Scientist: How does an antibody grip a surface where acidic and basic side chains crowd around a few small nonpolar spots? That is the problem posed by this RidA family protein from Pseudomonadota.

The target sequence is: MQFINPEQVLAPQGGYSNSVVSGDLIFVAGQVGVDAQMKFTGSAGMADQTRQTLANIEAILKAAHAGLEDVVSATVFVSDFAAYKEFDRVWTECFGAHRPARATVRAELVLPQLLVEIQVIARRPANAEHA

The starting antibody Fv is: VH: EVQLQESGPSLVKPSQTLSLTCSVTGDSVTNHHGSWIRKFPGNKLEYMGYIDHSGDTGYHPSLKSRISITRDTSKNQYYLQLNSVTTEDTATYYCARNQGKYWGQGTSVTVSS VL: DIVLTQSPATLSVTPGDSVSLSCRASQSIGTLLHWYQQKSHESPRLLIKYAFILMSGIPSRFSGSGSGTDFTLSINSVETEDFGMYFCQQTSSDISTFGGGTKLEIK

The predicted pose of the binder on its target:
């Protein structure tokens, strides 16, 4: 079992890791739309936060030798469902034709500025195995 | 193996409308954001606008009054229309997809009388 | 408008040198900064997305760093095929912007 916390992503803010590799599965902790210094981007709107959130997930997956194309499951928390279309637009630009199983639910997030949080499970690519 | 190919006129007269087509193979125009970018003489790149997976558009503010980006999902093509061109619209025009992973070859357009 | 300022405008080097290219954003864009290479008569080629994620098929001598407003593209031991234009692009806004470019040329 491997615990992976890349330096280019915000360090865990509690008793968790940004990712855990167990067998063929990569579990990515819920990511939010801030950089490694906990700063928001641009207008900090839903599109900005979703872009930064997925960038953080891709960075974590890259450290585990995977990418967004390896994501099999996602749980998405949004604070305001009126912004769902904007979230989904950015999601589709990033994932394209790759369509993991996804749940999207409305929830209050730990900070009032947060609009989106995404937790994913990915499968390691066949050629990325460690002995 | 997504491929994009721009087509259209290489010469357009001032005050006319520039119309370009981007033909996409290897993936549907409904799966990703499509964008138009142009490169001016002197190597300056300008992002002109996009059409998203659902068909909604966004345009560069300086072009908003005269630009239109559309698509035809059955032909799997994007279109650029730029009205009332001037010599300042002389550029190489590109279409791009997948957040800049795939670009067409570009088509050179000169606006000249 | 988010303005990206690239420096230097031109960088003259000998193959084998290591170089760094700068891109500075007028406001914080997190890691939503991407690097492209464009050689003469070719389309732009995405090298690095999200400031530091190397695209598949790009040589490991390319790397990126930075977050917020200051970003760097590094090329360790420049090869002859690396000469050309380099552009940064931000995608923090729906209408993205590009930097003015850095020309990497042989000394």
């Amino acid at each position: 079992m491997q615990f992976i916390n890349p330096e280019q992503v915000l360090a865990p803010q509690g008793g968790y890791s940004n990712s855990v590799v167990s067998g063929d599965l990569i579990f990515v902790a819920g990511q939010v739309g801030v950089d490694a210094q906990m700063k928001f981007t641009g207008s900090a709107g839903m599109a900005d936060q979703t872009r930064q959130t997925l960038a953080n997930i891709e960075a974590i997956l890259k450290a585990a030798h995977a990418g967004l194309e390896d994501v099999v499951s996602a749980t998405v928390f949004v604070s305001d469902f009126a912004a769902y279309k904007e979230f989904d637009r950015v999601w589709t630009e990033c994932f394209g034709a790759h369509r993991p199983a996804r749940a999207t639910v409305r929830a209050e997030l730990v900070l009032p500025q947060l609009l989106v949080e995404i937790q994913v499970i990915a499968r390691r690519p066949a050629n990325a195995e460690h002995a | 193996e997504v491929q994009l190919q721009e087509s259209g006129p290489s010469l357009v007269k001032p005050s006319q409308t520039l119309s370009l087509t981007c033909s996409v193979t290897g993936d549907s125009v409904t799966n990703h954001h499509g964008s138009w970018i142009r490169k001016f003489p002197g190597n300056k790149l300008e992002y002109m606008g996009y059409i998203d997976h659902s068909g909604d558009t966004g345009y560069h503010p300086s072009l908003k009054s005269r630009i239109s980006i559309t698509r035809d999902t059955s032909k799997n093509q994007y279109y650029l229309q730029l009205n009332s061109v001037t010599t300042e619209d002389t550029a190489t025009y590109y279409c791009a997809r997948n957040q800049g992973k795939y670009w067409g070859q570009g088509t050179s357009v000169t606006v000249s009388s | 408008d988010i303005v990206l300022t690239q420096s230097p405008a031109t960088l003259s080097v000998t193959p084998g040198d290591s170089v760094s290219l700068s891109c500075r954003a007028s406001q914080s864009i997190g890691t939503l900064l991407h690097w492209y290479q464009q050689k003469s008569h070719e389309s732009p080629r995405l090298l690095i997305k999200y400031a530091f994620i190397l695209m598949s098929g790009i040589p490991s001598r390319f790397s990126g760093s930075g977050s917020g407003t200051d970003f760097t593209l590094s090329i360790n031991s420049v090869e002859t095929e690396d000469f050309g234009m380099y552009f940064c692009q931000q995608t923090s806004s729906d209408i993205s912007t590009f930097g003015g470019g850095t020309k990497l040329e042989i000394k």

Colleague: It has to make up for the water it strips from those charges. The site is mostly helical, with loops at its edges. All structures and outcomes here come from a prediction model, so real binding may differ. H: and L: mark the antibody's heavy and light chains, target residues have no prefix, and numbering is sequential along each chain.

Scientist: What happens with H:Q99M, in CDR-H3?

Colleague: The modelled interaction gets stronger, and this becomes the working design. Methionine lies against E93 and C94, as glutamine does, and L:T91 gains a backbone hydrogen bond to R51. A flexible nonpolar chain probably suits the cysteine and the glutamate's carbon stem better than an amide.

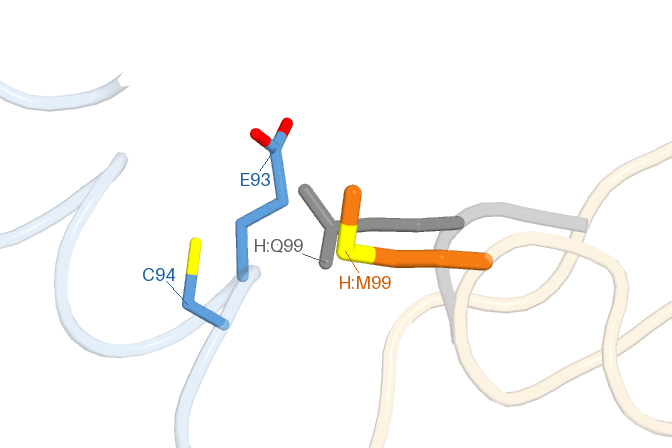
H:Q99M beside E93 and C94, with the old side chain gray, the new one orange and target residues blue. Here and below, any dashes link polar atoms that lie close in one sampled model; the description keeps to bonds found in a majority of the models.

Scientist: And L:S28D, in CDR-L1?

Colleague: It makes the modelled interaction much weaker. Both residues form the same backbone-to-backbone hydrogen bond with G42, so the contacts don't explain the loss. Perhaps a carboxylate is costly so close to this loop's carbonyls.

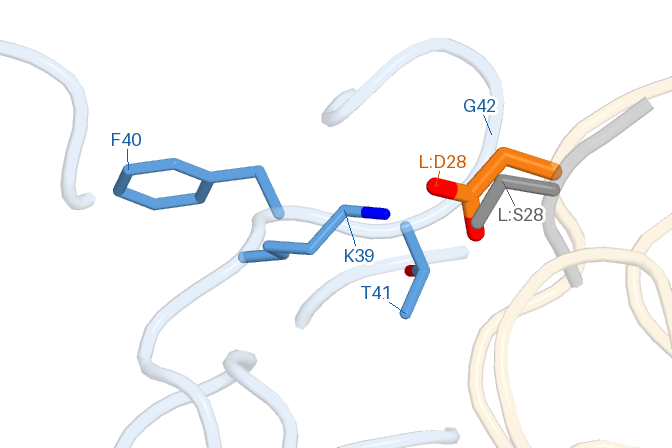
L:S28D with the target's K39 through G42.

Scientist: The next step pairs H:H32D in CDR-H1 with L:L54F in CDR-L2.

Colleague: Predicted binding weakens. Aspartate still rests against G96, and phenylalanine keeps leucine's backbone hydrogen bond to K62. Trading a ring for a negative charge beside a glycine could be the cost, but the two mutations can't be separated.

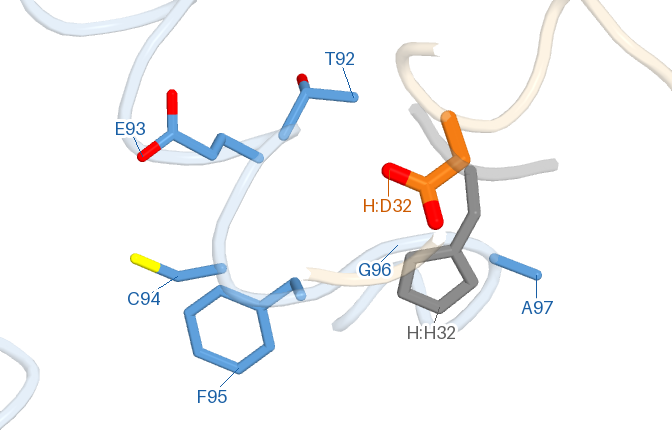
H:H32D with the target stretch from T92 to A97.

Scientist: What about L:L54Q alone?

Colleague: The modelled interaction is essentially unchanged, and the working design keeps leucine. The bond to K62 persists because it uses the antibody's backbone, which suggests the side chain matters little.

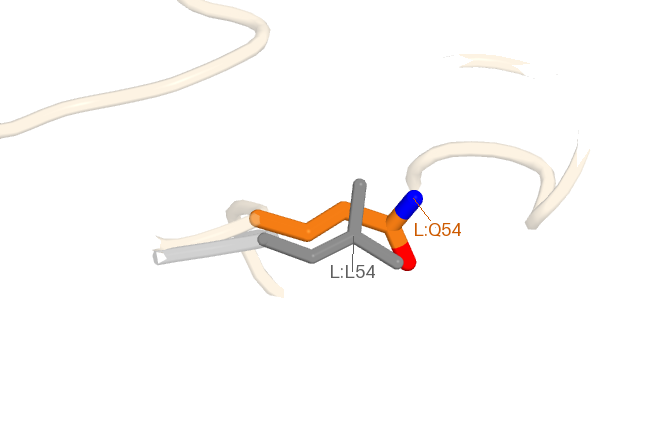
L:L54Q, with no target residue near enough to draw.

Scientist: How does L:Y50Q in CDR-L2 fare with L:S92H in CDR-L3?

Colleague: The modelled interaction is far weaker, and the antibody can no longer be placed reliably. In the working design, L:Y50 covers A55, while L:S92 hydrogen-bonds to D48 and, through its backbone, to R51. Losing the aromatic cover or crowding the serine's spot might each be responsible.

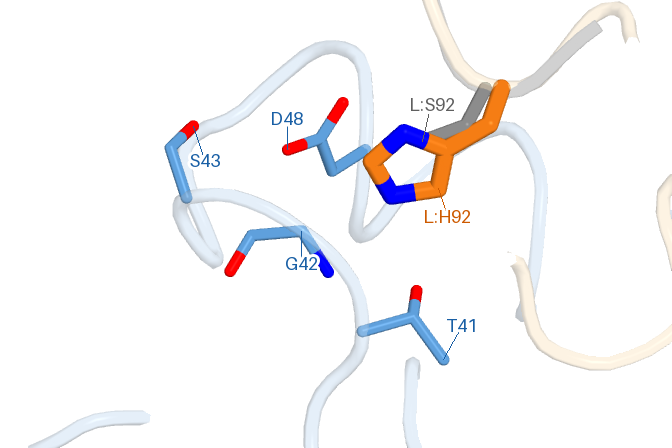
L:S92H near T41, G42, S43 and D48.

Scientist: Suppose the step adds just a hydroxyl, with L:F52Y in CDR-L2.

Colleague: That weakens the modelled interaction. Tyrosine keeps phenylalanine's contacts with Q8 and A59 and even adds a hydrogen bond to the Q8 backbone. The bond may not repay the cost of pulling the hydroxyl out of water.

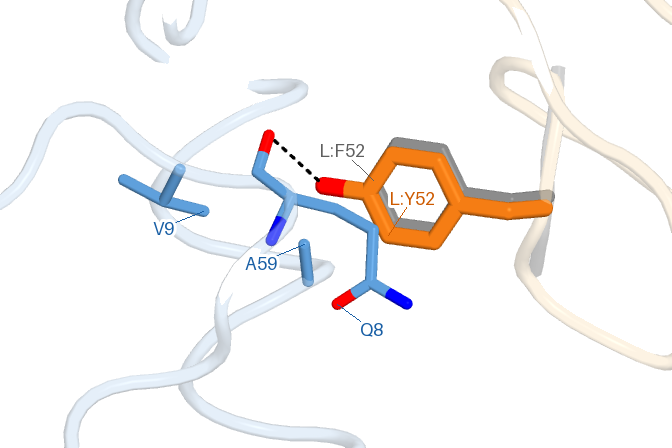
L:F52Y beside Q8, V9 and A59.

Scientist: And L:I29V in CDR-L1 together with L:F52N?

Colleague: Predicted binding falls sharply, and no dependable arrangement of the complex emerges. L:I29 only grazes T41 and Q52 beforehand, whereas L:F52 sits against Q8 and A59. Losing the ring is a plausible cause, though valine could also disturb its own loop.

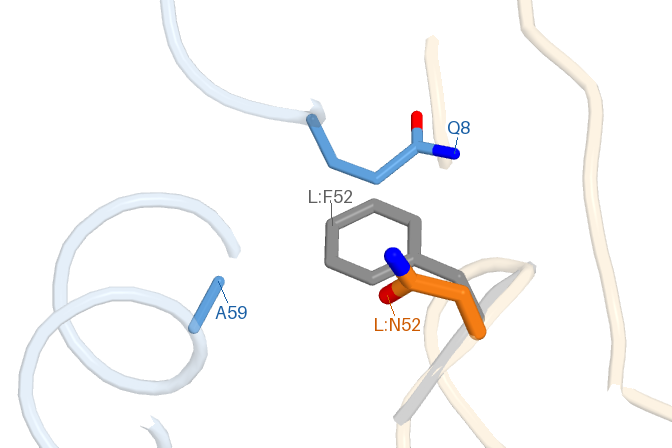
L:F52N with Q8 and A59.

Scientist: What does H:T30F do in CDR-H1?

Colleague: A much weaker modelled interaction results. Threonine just brushes R99, and phenylalanine finds no lasting partner. H:H32 takes over the A97 contact from H:N31, and the distant bond from L:S92 to D48 disappears. The bulky ring may reshape the loop and shift the whole antibody.

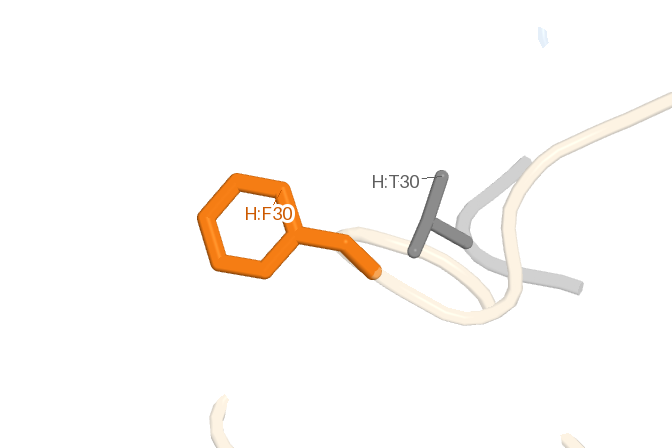
H:T30F, with no target residue within drawing range.

Scientist: Next comes L:T31P in CDR-L1, with L:T91R in CDR-L3.

Colleague: Together they leave the modelled interaction far weaker. L:T31 hydrogen-bonds to Q52 through both backbone and side chain, while proline, with neither an amide hydrogen nor a hydroxyl, merely leans on it. Arginine trades a backbone bond to R51 for a salt bridge with E93. The bonds from L:S67 to D35 and from L:S92 to D48 also go. The new bridge apparently can't offset all this, though neither mutation can be singled out.

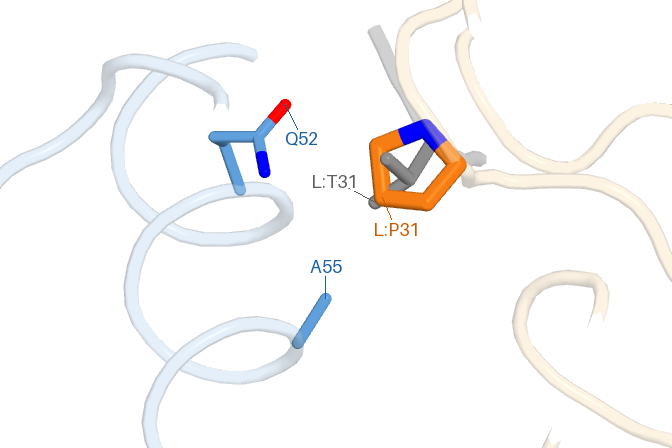
L:T31P beside Q52 and A55.

Scientist: What about L:I53L in CDR-L2 plus L:S93G in CDR-L3?

Colleague: The modelled interaction strengthens, so both join H:Q99M in the working design. Leucine touches E58, A59 and K62, as isoleucine does, and glycine, like serine, only skims R51. Meanwhile L:K49 loses its packing against E58, and R51 loses its backbone bond from L:S92 and its salt bridge with L:D94. The contacts don't account for the gain. Leucine's shape or glycine's flexibility might allow an easier fit.

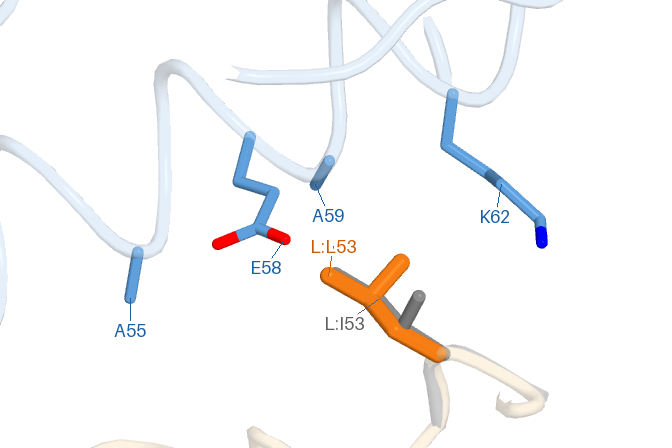
L:I53L among A55, E58, A59 and K62.

Scientist: And H:N31S, in CDR-H1?

Colleague: Predicted binding holds about level, so asparagine stays. Its packing against A97 gives way to a backbone-to-backbone hydrogen bond with the same residue, seemingly an even trade.

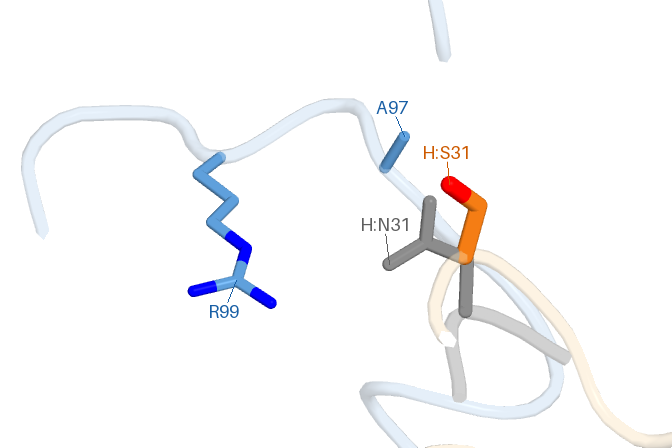
H:N31S near A97 and R99.

Scientist: How about H:H32G with L:F52S?

Colleague: With both, the modelled interaction gets weaker. Histidine by now hydrogen-bonds to the E93 backbone as well as covering G96, and glycine holds neither contact. Serine hardly reaches Q8 and leaves A59, while L:L32 comes away from T41. Two rings vanish at once, and either loss could matter.

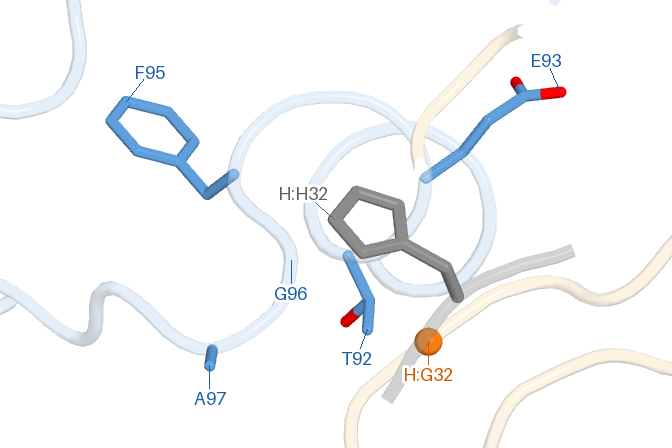
H:H32G with T92, E93, F95, G96 and A97.

Scientist: What if L:F52N is paired with H:Y50W, in CDR-H2?

Colleague: This gives a weaker modelled interaction. Tryptophan settles against R89, which tyrosine only grazes, and L:G93 gains a backbone bond to R51. Asparagine hydrogen-bonds to Q8 but gives up the ring's packing, and the contacts of L:L32 with T41 and L:S67 with D35 are lost. Tryptophan's own effect is unknown, but the result fits a preference for a nonpolar ring at L:52.

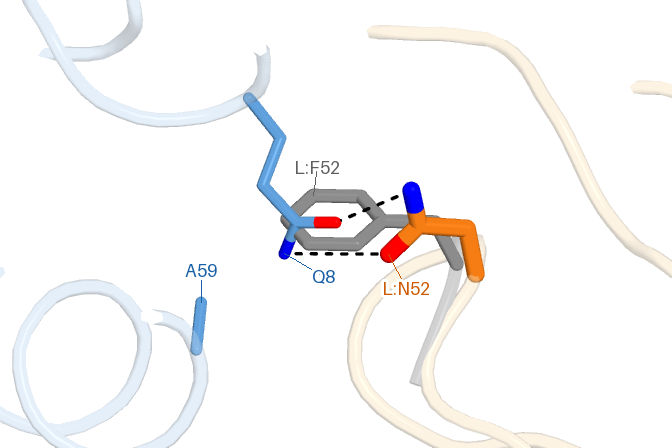
L:F52N next to Q8 and A59.

Scientist: What does L:L53R do?

Colleague: It greatly weakens the modelled interaction, leaving the binding position uncertain. E58 might look like a partner for arginine, but it already pairs with L:K49, and K62 is close by. Leucine's contact with A59 and the stems of E58 and K62 probably calls for a nonpolar group.

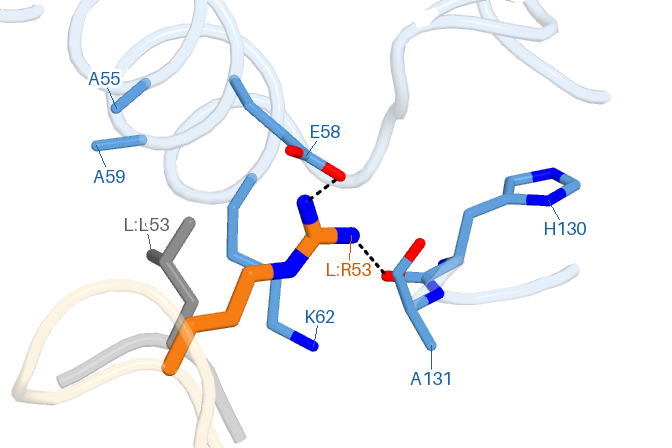
L:L53R with A55, E58, A59, K62, H130 and A131.

Scientist: And H:S54D in CDR-H2, with L:T91V?

Colleague: Here the modelled interaction grows stronger, and both enter the working design. Aspartate comes just within reach of K85, where serine has no regular partner. Valine makes a backbone hydrogen bond to R51, which threonine at this stage only brushes. L:S28 gains a bond to the F40 backbone, and L:L32 trades T41 for D48 and Q52. Charge attraction or a better-seated light chain could explain it, so the credit stays with the pair.

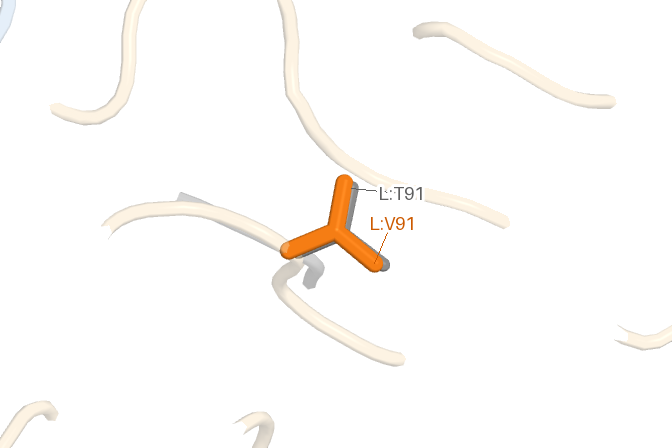
L:T91V, with no target residue close enough to show.

Scientist: What comes of L:L53G with L:S92V?

Colleague: The modelled interaction becomes much weaker. Glycine gives up E58 and A59 and scarcely reaches K62. Valine has a backbone bond to R51 but lacks serine's hydroxyl for D48. Contacts appear elsewhere, including L:D94's bridge to R51, but those of L:S28 with F40, L:L32 with D48 and L:S67 with D35 go. Either mutation could be the main cause.

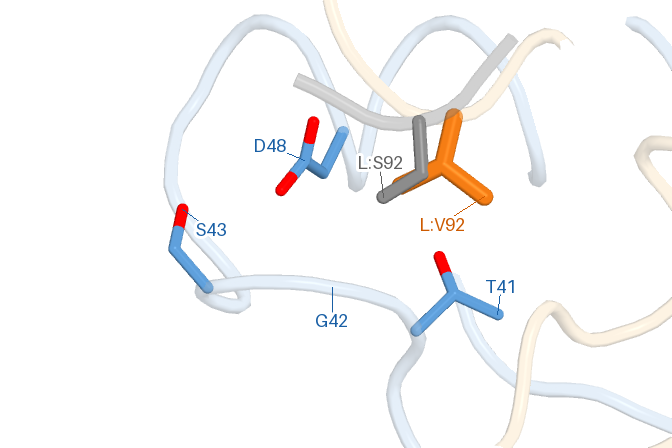
L:S92V near T41, G42, S43 and D48.

Scientist: Which design comes out best overall?

Colleague: The one carrying H:S54D, H:Q99M, L:I53L, L:T91V and L:S93G. Its modelled interaction is far stronger than the starting design's, and its interface is predicted with confidence.

Its sequence is: VH: EVQLQESGPSLVKPSQTLSLTCSVTGDSVTNHHGSWIRKFPGNKLEYMGYIDHDGDTGYHPSLKSRISITRDTSKNQYYLQLNSVTTEDTATYYCARNMGKYWGQGTSVTVSS VL: DIVLTQSPATLSVTPGDSVSLSCRASQSIGTLLHWYQQKSHESPRLLIKYAFLLMSGIPSRFSGSGSGTDFTLSINSVETEDFGMYFCQQVSGDISTFGGGTKLEIK

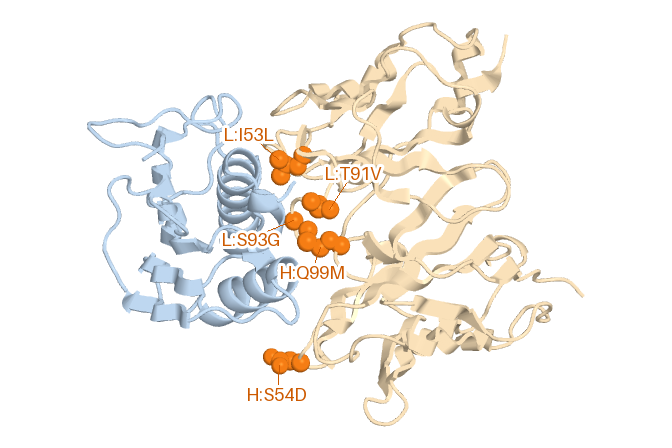
The final complex, with the target pale blue, the antibody pale orange and the side chains that differ from the start as orange spheres.

Scientist: So what does this target want from a binder?

Colleague: The predictions favor nonpolar cover for its small hydrophobic spots: methionine at H:99 against E93 and C94, phenylalanine at L:52 over Q8 and A59, and leucine at L:53 beside E58 and A59. L:Y50 over A55 and H:H32 over G96 look worth keeping, though they change only in paired steps.

Small hydroxyl residues appear to suit the polar partners, with L:S28 at F40 and G42, L:T31 at Q52 and L:S92 at D48. L:V91 and L:G93 hold R51 through their backbones. The salt bridges come from L:K49 to E58 and H:D56 to K85, with H:D54 nearby.

The predictions argue against aspartate at L:28, arginine at L:53, a bulky ring at H:30 and polar replacements at L:52. An extra hydrogen bond or salt bridge is no guarantee of stronger predicted binding, especially when it displaces packing or existing bonds.